Designing a minibinder against an Actinoplanes SnoaL-like protein

A tryptophan on a helix marks this site on the SnoaL-like domain-containing protein from Actinoplanes. Around it lie aliphatic side chains, glycine-rich strands and several arginines. All structures and binding effects here were computed, and only experiments could confirm them.

Target: MNGELAVVEEWLTAINSGDGARVESLSHEEVEIVGPRGRGRAPRAILSEWLGRSGFSSDPVRWFCGGDGRVVVEQQARWTDPATGAAQDSFRIGSFFRVTGGRVAAYERFDAGVAAALTAAGLDPERDEATR

Starting binder, 84 residues: SEEEAEEEVERLLAEKSEEERRRIDAAFLLDFDPRVDESFAAEIDRELAEVLKGASPSELSEALTEFLDRIKAKYFEYRRRRRR

Computed backbone of the complex, before any changes:
């Protein structure tokens, strides 16, 4: 359980640092990006490419864990313009990760917030909250 | 309608290689969450369908990059509008 939380924490820290090589090393060679249309499975290099264009960073607020590789994180997300550094937007999101073999295998972002992420993950906010 | 736009995107993507589809889907979902509003999702699907119809195979990668940049700007504007 705590190992899976540590993987996601390091993954999110690497994103905040702009460290694409570290994000990739913490991810499966092919990573699943999940959403309502289905799954986009791509080489993990798509994550470092995304970092280069997105300006995304976040502060984790609450953590949830199912003990079986399911991790949900509530985050305060922030975006800056990668070209100018100017702030673009900020809002609270939830993210659902699947961790296997010590690496992120799947990632799904819920911009409506953590409740949607918990529902998708089948986690109970009262039972499954973890301390980080 | 949203259903028609989504079906058109799926039809056009079926013409692409599996690797291209997977990469387009992954990049799309990293940049925004279309579930936050159905009308936004439908608008973006209509725009994606136009890109997929209008770009030759040699132009597609650049056209998709420009599309993703455009929808990101629209997405933030949409999110700001909803917070009012």

Each trial altered the best design so far, initially the starting binder. Mutated residues are the binder's, and the residues they contact are the target's.

1. R79→I and R83→Y replaced arginines near the binder's end. R79 had packed on F91 and hydrogen-bonded to the D111 backbone, while R83 formed a salt bridge with D89. The variant came out far behind in the prediction and was dropped. No reliable pose emerged, perhaps because these polar links had helped position the binder.

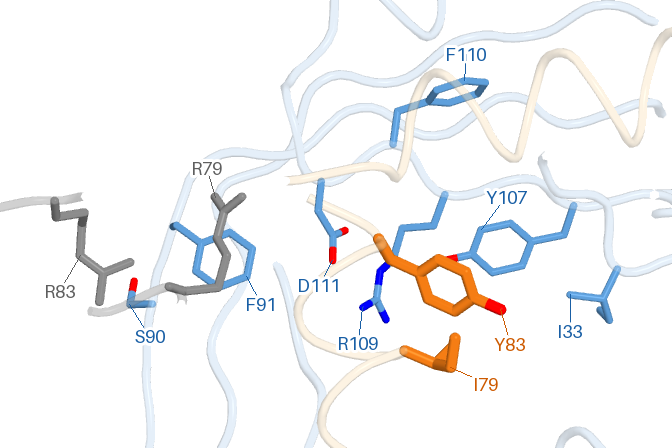
R79→I and R83→Y overlaid on the earlier pose near target F91 and D111, with old side chains gray, new ones orange and target residues blue. Each close-up shows one of several predicted models, with close polar atoms joined by dashes; the text follows the consensus of the predictions, so the two can differ.

2. D31→N and D45→E altered two acids, salt-bridged to R53 and R37 respectively. The modelled interaction got stronger, and both were kept. N31 retained a backbone hydrogen bond to R109, E45 still paired with R37, and binder D69 took over the bridge to R53. This rearrangement may have helped, though neither mutation was isolated.

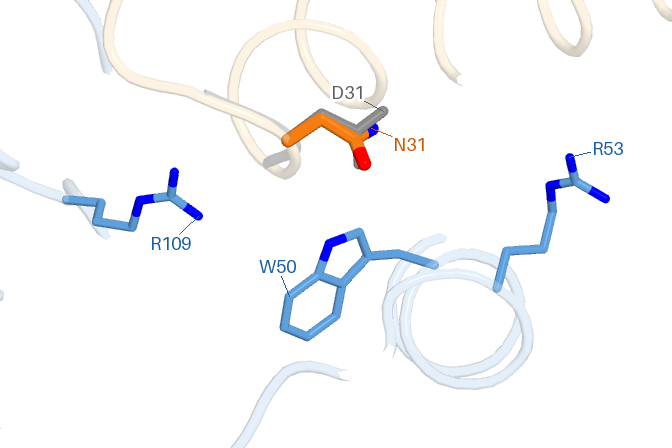
D31→N beside target W50, R53 and R109.

3. R23→Y and D25→V, in binder helix 2, removed salt bridges to E49 and R37. The pair scored above its parent in the prediction and was carried forward. Y23 packed on A42 and I46 while hydrogen-bonding to E49, and V25 lay against R39 and G40. Covering nonpolar surface probably repaid the lost charge pairs.

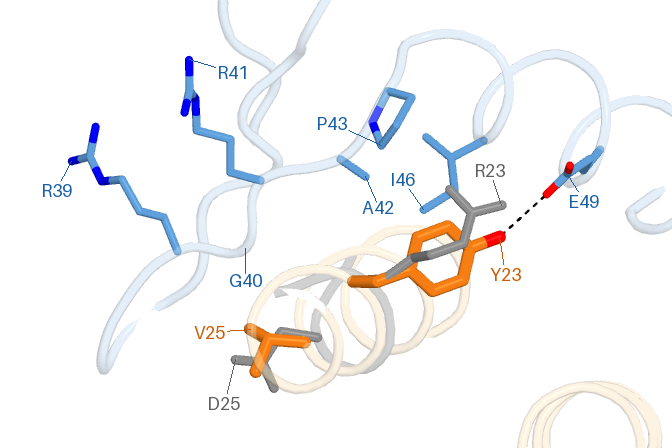
R23→Y and D25→V with target R39, G40, A42, I46 and E49.

4. D33→M changed a loop residue that hydrogen-bonded to the backbone of like-charged D111, and D69→W removed the bridge to R53. The modelled interaction got much weaker, so both were discarded. The pose shifted, with M33 reaching I33 and Y107, and W69 reaching D81 and P82. The larger side chains may have favored a poorer docking arrangement.

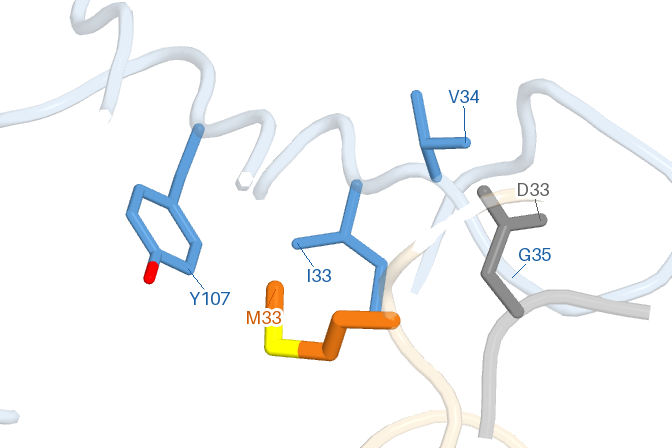
D33→M near target I33, G35 and Y107, with the old binder overlaid on the new pose.

5. Y23→V replaced the ring on A42 and I46, while D69→Q neutralized the partner of R53. This design was inferior by the computed score and was not retained. V23 only grazed P43 and I46, and Q69 hardly reached R53. Valine was probably too short, and glutamine could not form a salt bridge.

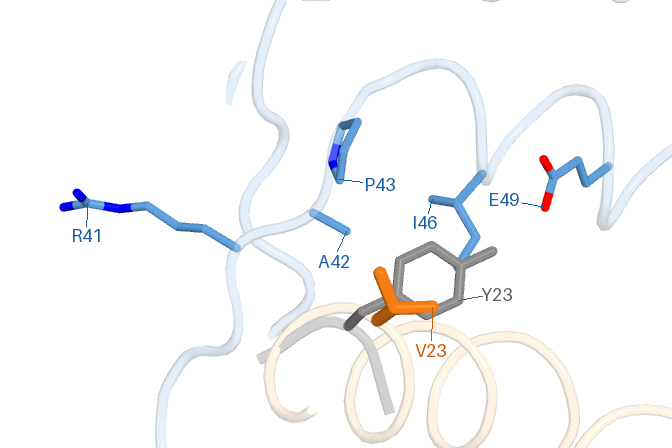
Y23→V beside target A42, P43, I46 and E49.

6. E6→Y changed a helix 1 residue resting on R37, and A26→L enlarged a helix 2 residue packed on I33 and G40. The prediction put the variant far behind, and it was dropped. It lacked a dependable pose, possibly because leucine crowded a spot where the helix lay close to the target's strands.

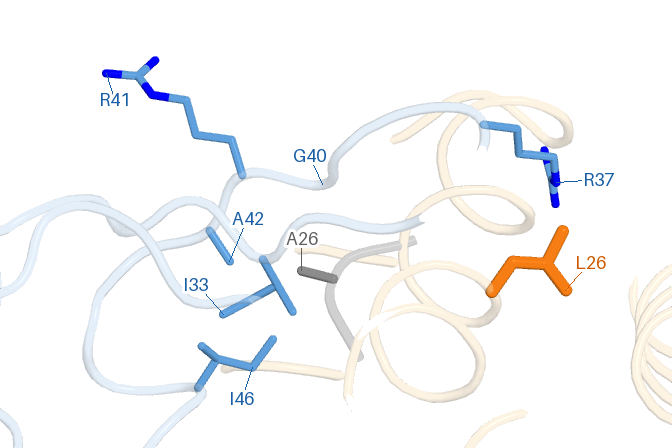
A26→L overlaid on the earlier pose near target I33, G40 and I46.

7. L30→M altered the residue nestled among I33, I46, L47, W50 and Y107, while P34→H replaced a proline touching P36. The modelled interaction weakened, and neither was kept. H34 added contact with R37, but M30 lost I46 and Y107. Branched leucine may have filled this hydrophobic pocket better.

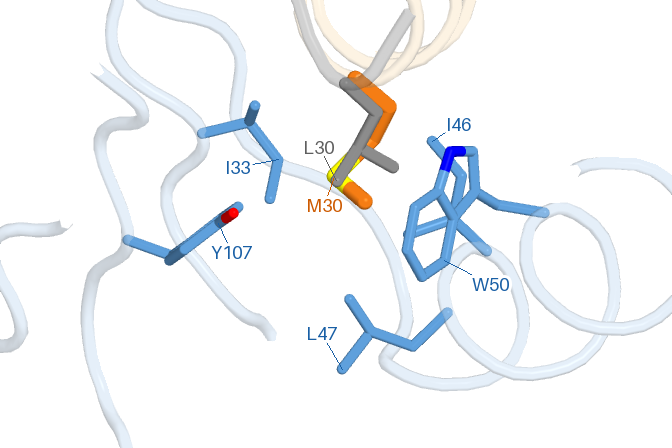
L30→M among target I33, I46, L47, W50 and Y107.

8. R22→E reversed a charge lying against R41, and T65→S trimmed a helix 4 residue packed on R53. The result was superior by the computed score and became the best design so far. E22 packed on G40 and R41, and S65 hydrogen-bonded to R53. Relief of charge repulsion and the new hydrogen bonding could both have contributed.

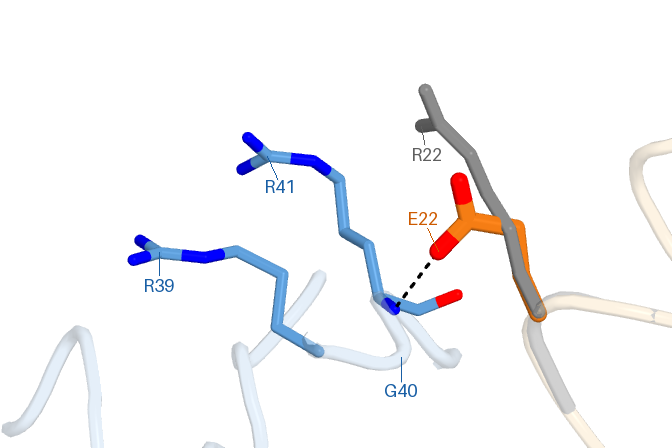
R22→E beside target R39, G40 and R41.

9. A26→G removed the methyl group on I33 and G40, while N31→L replaced a residue lightly touching W50, R53 and R109. Predicted binding fell far below that of the parent, which stayed. No trustworthy pose was found. Glycine gives up packing and destabilizes helices, but leucine could equally have been responsible.

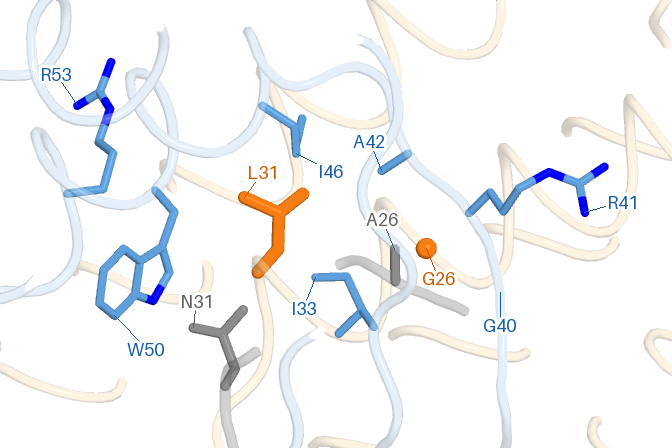
A26→G and N31→L near target I33, G40, W50 and R53.

10. N31→L, beside W50, R53 and R109, was next paired with F76→R, replacing a ring packed on W79, Q88 and D89. The variant came out far behind in the prediction and was discarded. Again the pose was uncertain. Suspicion fell on the shared leucine, although losing the aromatic packing might have sufficed.

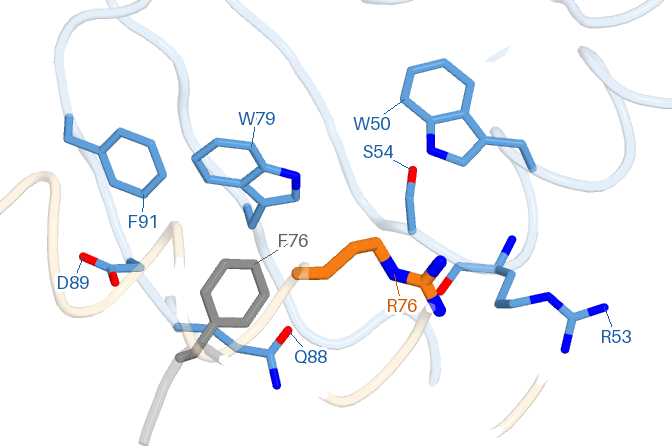
F76→R overlaid on the earlier pose near target W79, Q88 and D89.

11. E22→R restored the arginine beside R41, and K72→M replaced a lysine hydrogen-bonded to Q88 and the backbones of S54 and T80. The modelled interaction became much weaker, and both were rejected. R22 still packed on R41, but M72 merely brushed W79. Methionine apparently surrendered the hydrogen bonds without supplying much packing.

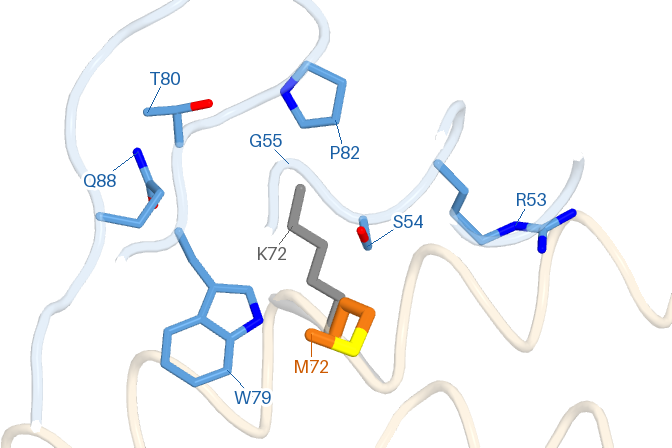
K72→M near target S54, W79, T80 and Q88.

12. R35→H changed a loop residue that bridged to E108, packed on P36 and F110, and hydrogen-bonded to the R109 backbone. R80→S removed a hydrogen bond to the Q88 backbone. The pair scored far below its parent in the prediction and was dropped. H35 scarcely met D111 and S80 had no stable partner, suggesting that both lacked reach.

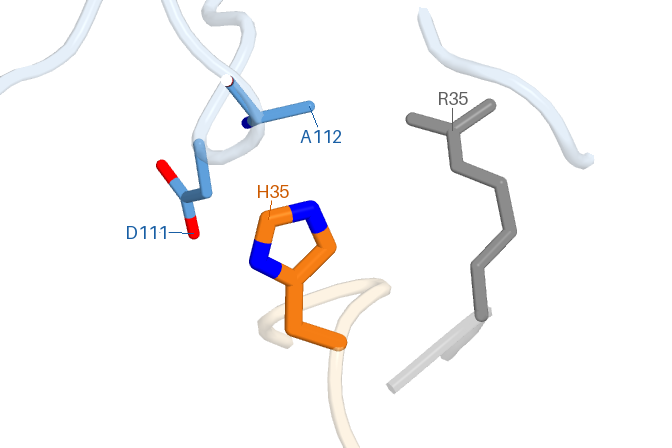
R35→H near target D111 and A112, with the old binder overlaid on the new pose.

13. A26→T enlarged the residue on I33 and G40, while R35→Y removed the bridge to E108. By the computed score this design was far inferior, and it was set aside. T26 additionally touched R41, A42 and I46, and Y35 packed on F110 and D111. The extra contacts may have reflected crowding, and Y35 lacked the arginine's polar links.

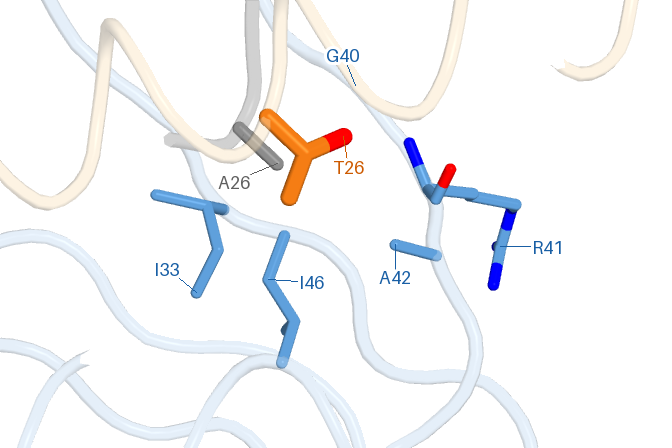
A26→T among target I33, G40, R41, A42 and I46.

14. D33→P removed the acid beside D111, and K72→W replaced the lysine bonded to S54, T80 and Q88. The variant came out ahead in the prediction, and both mutations were kept. P33 made little contact, while W72 packed on R53, S54 and W79. The broad ring probably supplied packing that methionine had not, and removing a like charge may also have helped.

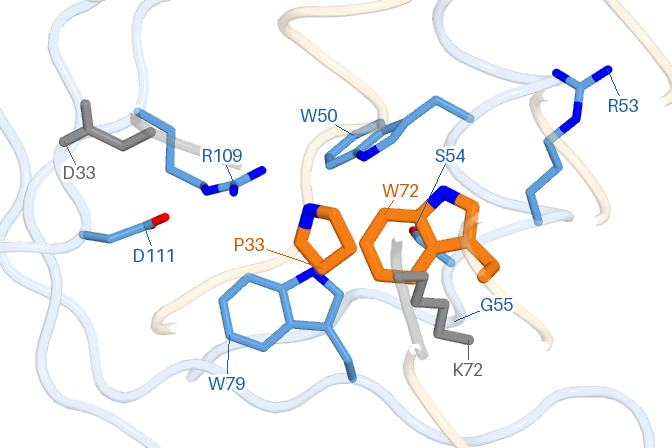
K72→W and D33→P with target R53, S54, W79 and D111.

15. E6→P removed a salt bridge to R37, and E22→I replaced a residue touching G40 and the R41 backbone. The modelled interaction was essentially unchanged, so the parent stayed. P6 barely reached R37, while I22 packed on R41 and bonded to it backbone to backbone. Neither acid seemed essential.

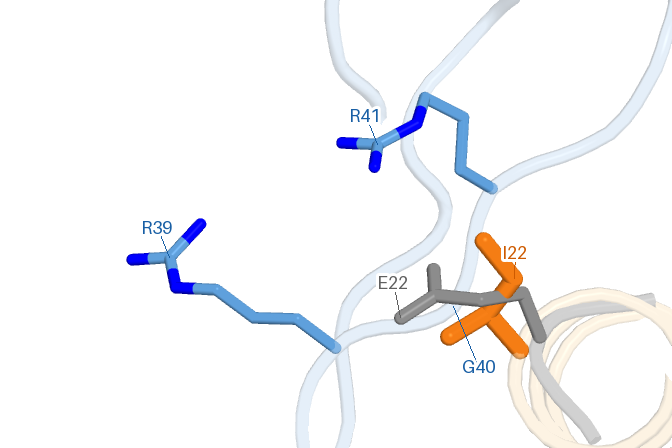
E22→I beside target R39, G40 and R41.

16. L29→M altered a residue lying on I33, V34 and G35, and F76→Y added a hydroxyl to the ring now spanning W79 to P82. The prediction was about level, and neither was adopted. M29 traded I33 for P36 and R37, while Y76 hydrogen-bonded to the S54 and T80 backbones. Gains and losses may have cancelled.

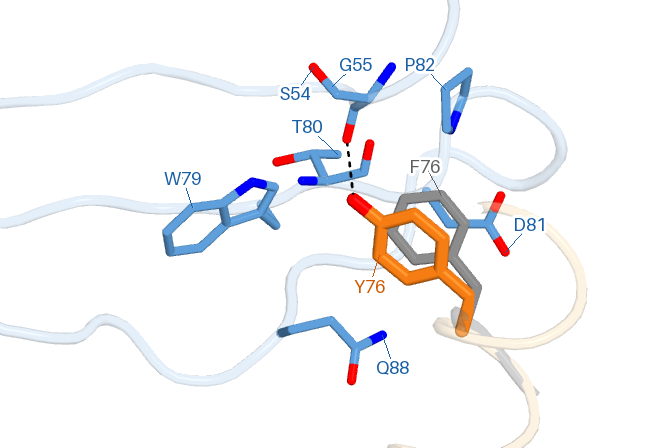
F76→Y near target S54, W79, T80, D81 and P82.

The best design overall came from trial 14 and carried R22→E, R23→Y, D25→V, D31→N, D33→P, D45→E, T65→S and K72→W. It had a confidently modelled interface and scored far above the start in the prediction.

Final binder: SEEEAEEEVERLLAEKSEEEREYIVAAFLLNFPPRVDESFAAEIERELAEVLKGASPSELSEALSEFLDRIWAKYFEYRRRRRR

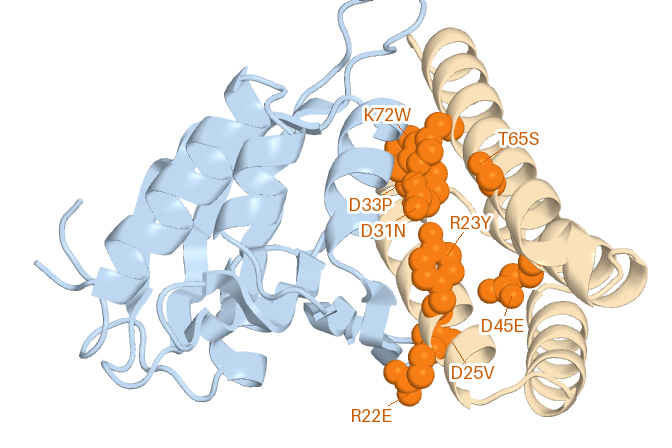
The final complex, with the target pale blue, the binder pale orange and side chains that differ from the start as orange spheres.

Because mutations came in pairs, preferences at single positions remain inferences. On binder helix 2, the predictions favor leucine at 30 in the pocket beside target W50, alanine at 26 against target G40, tyrosine at 23 over target I46, and nonpolar residues at 25 and 29 along the strands. On helix 4, they favor aromatics at 72 and 76 around target W79. Binder acids at 45 and 69 suit target R37 and R53, and arginine at 35 offers long polar reach.

The predictions argue against resizing binder position 26, placing leucine at 31, or putting like charges beside target R41 and D111. Giving up a polar contact was generally favored only when new packing or another polar link replaced it.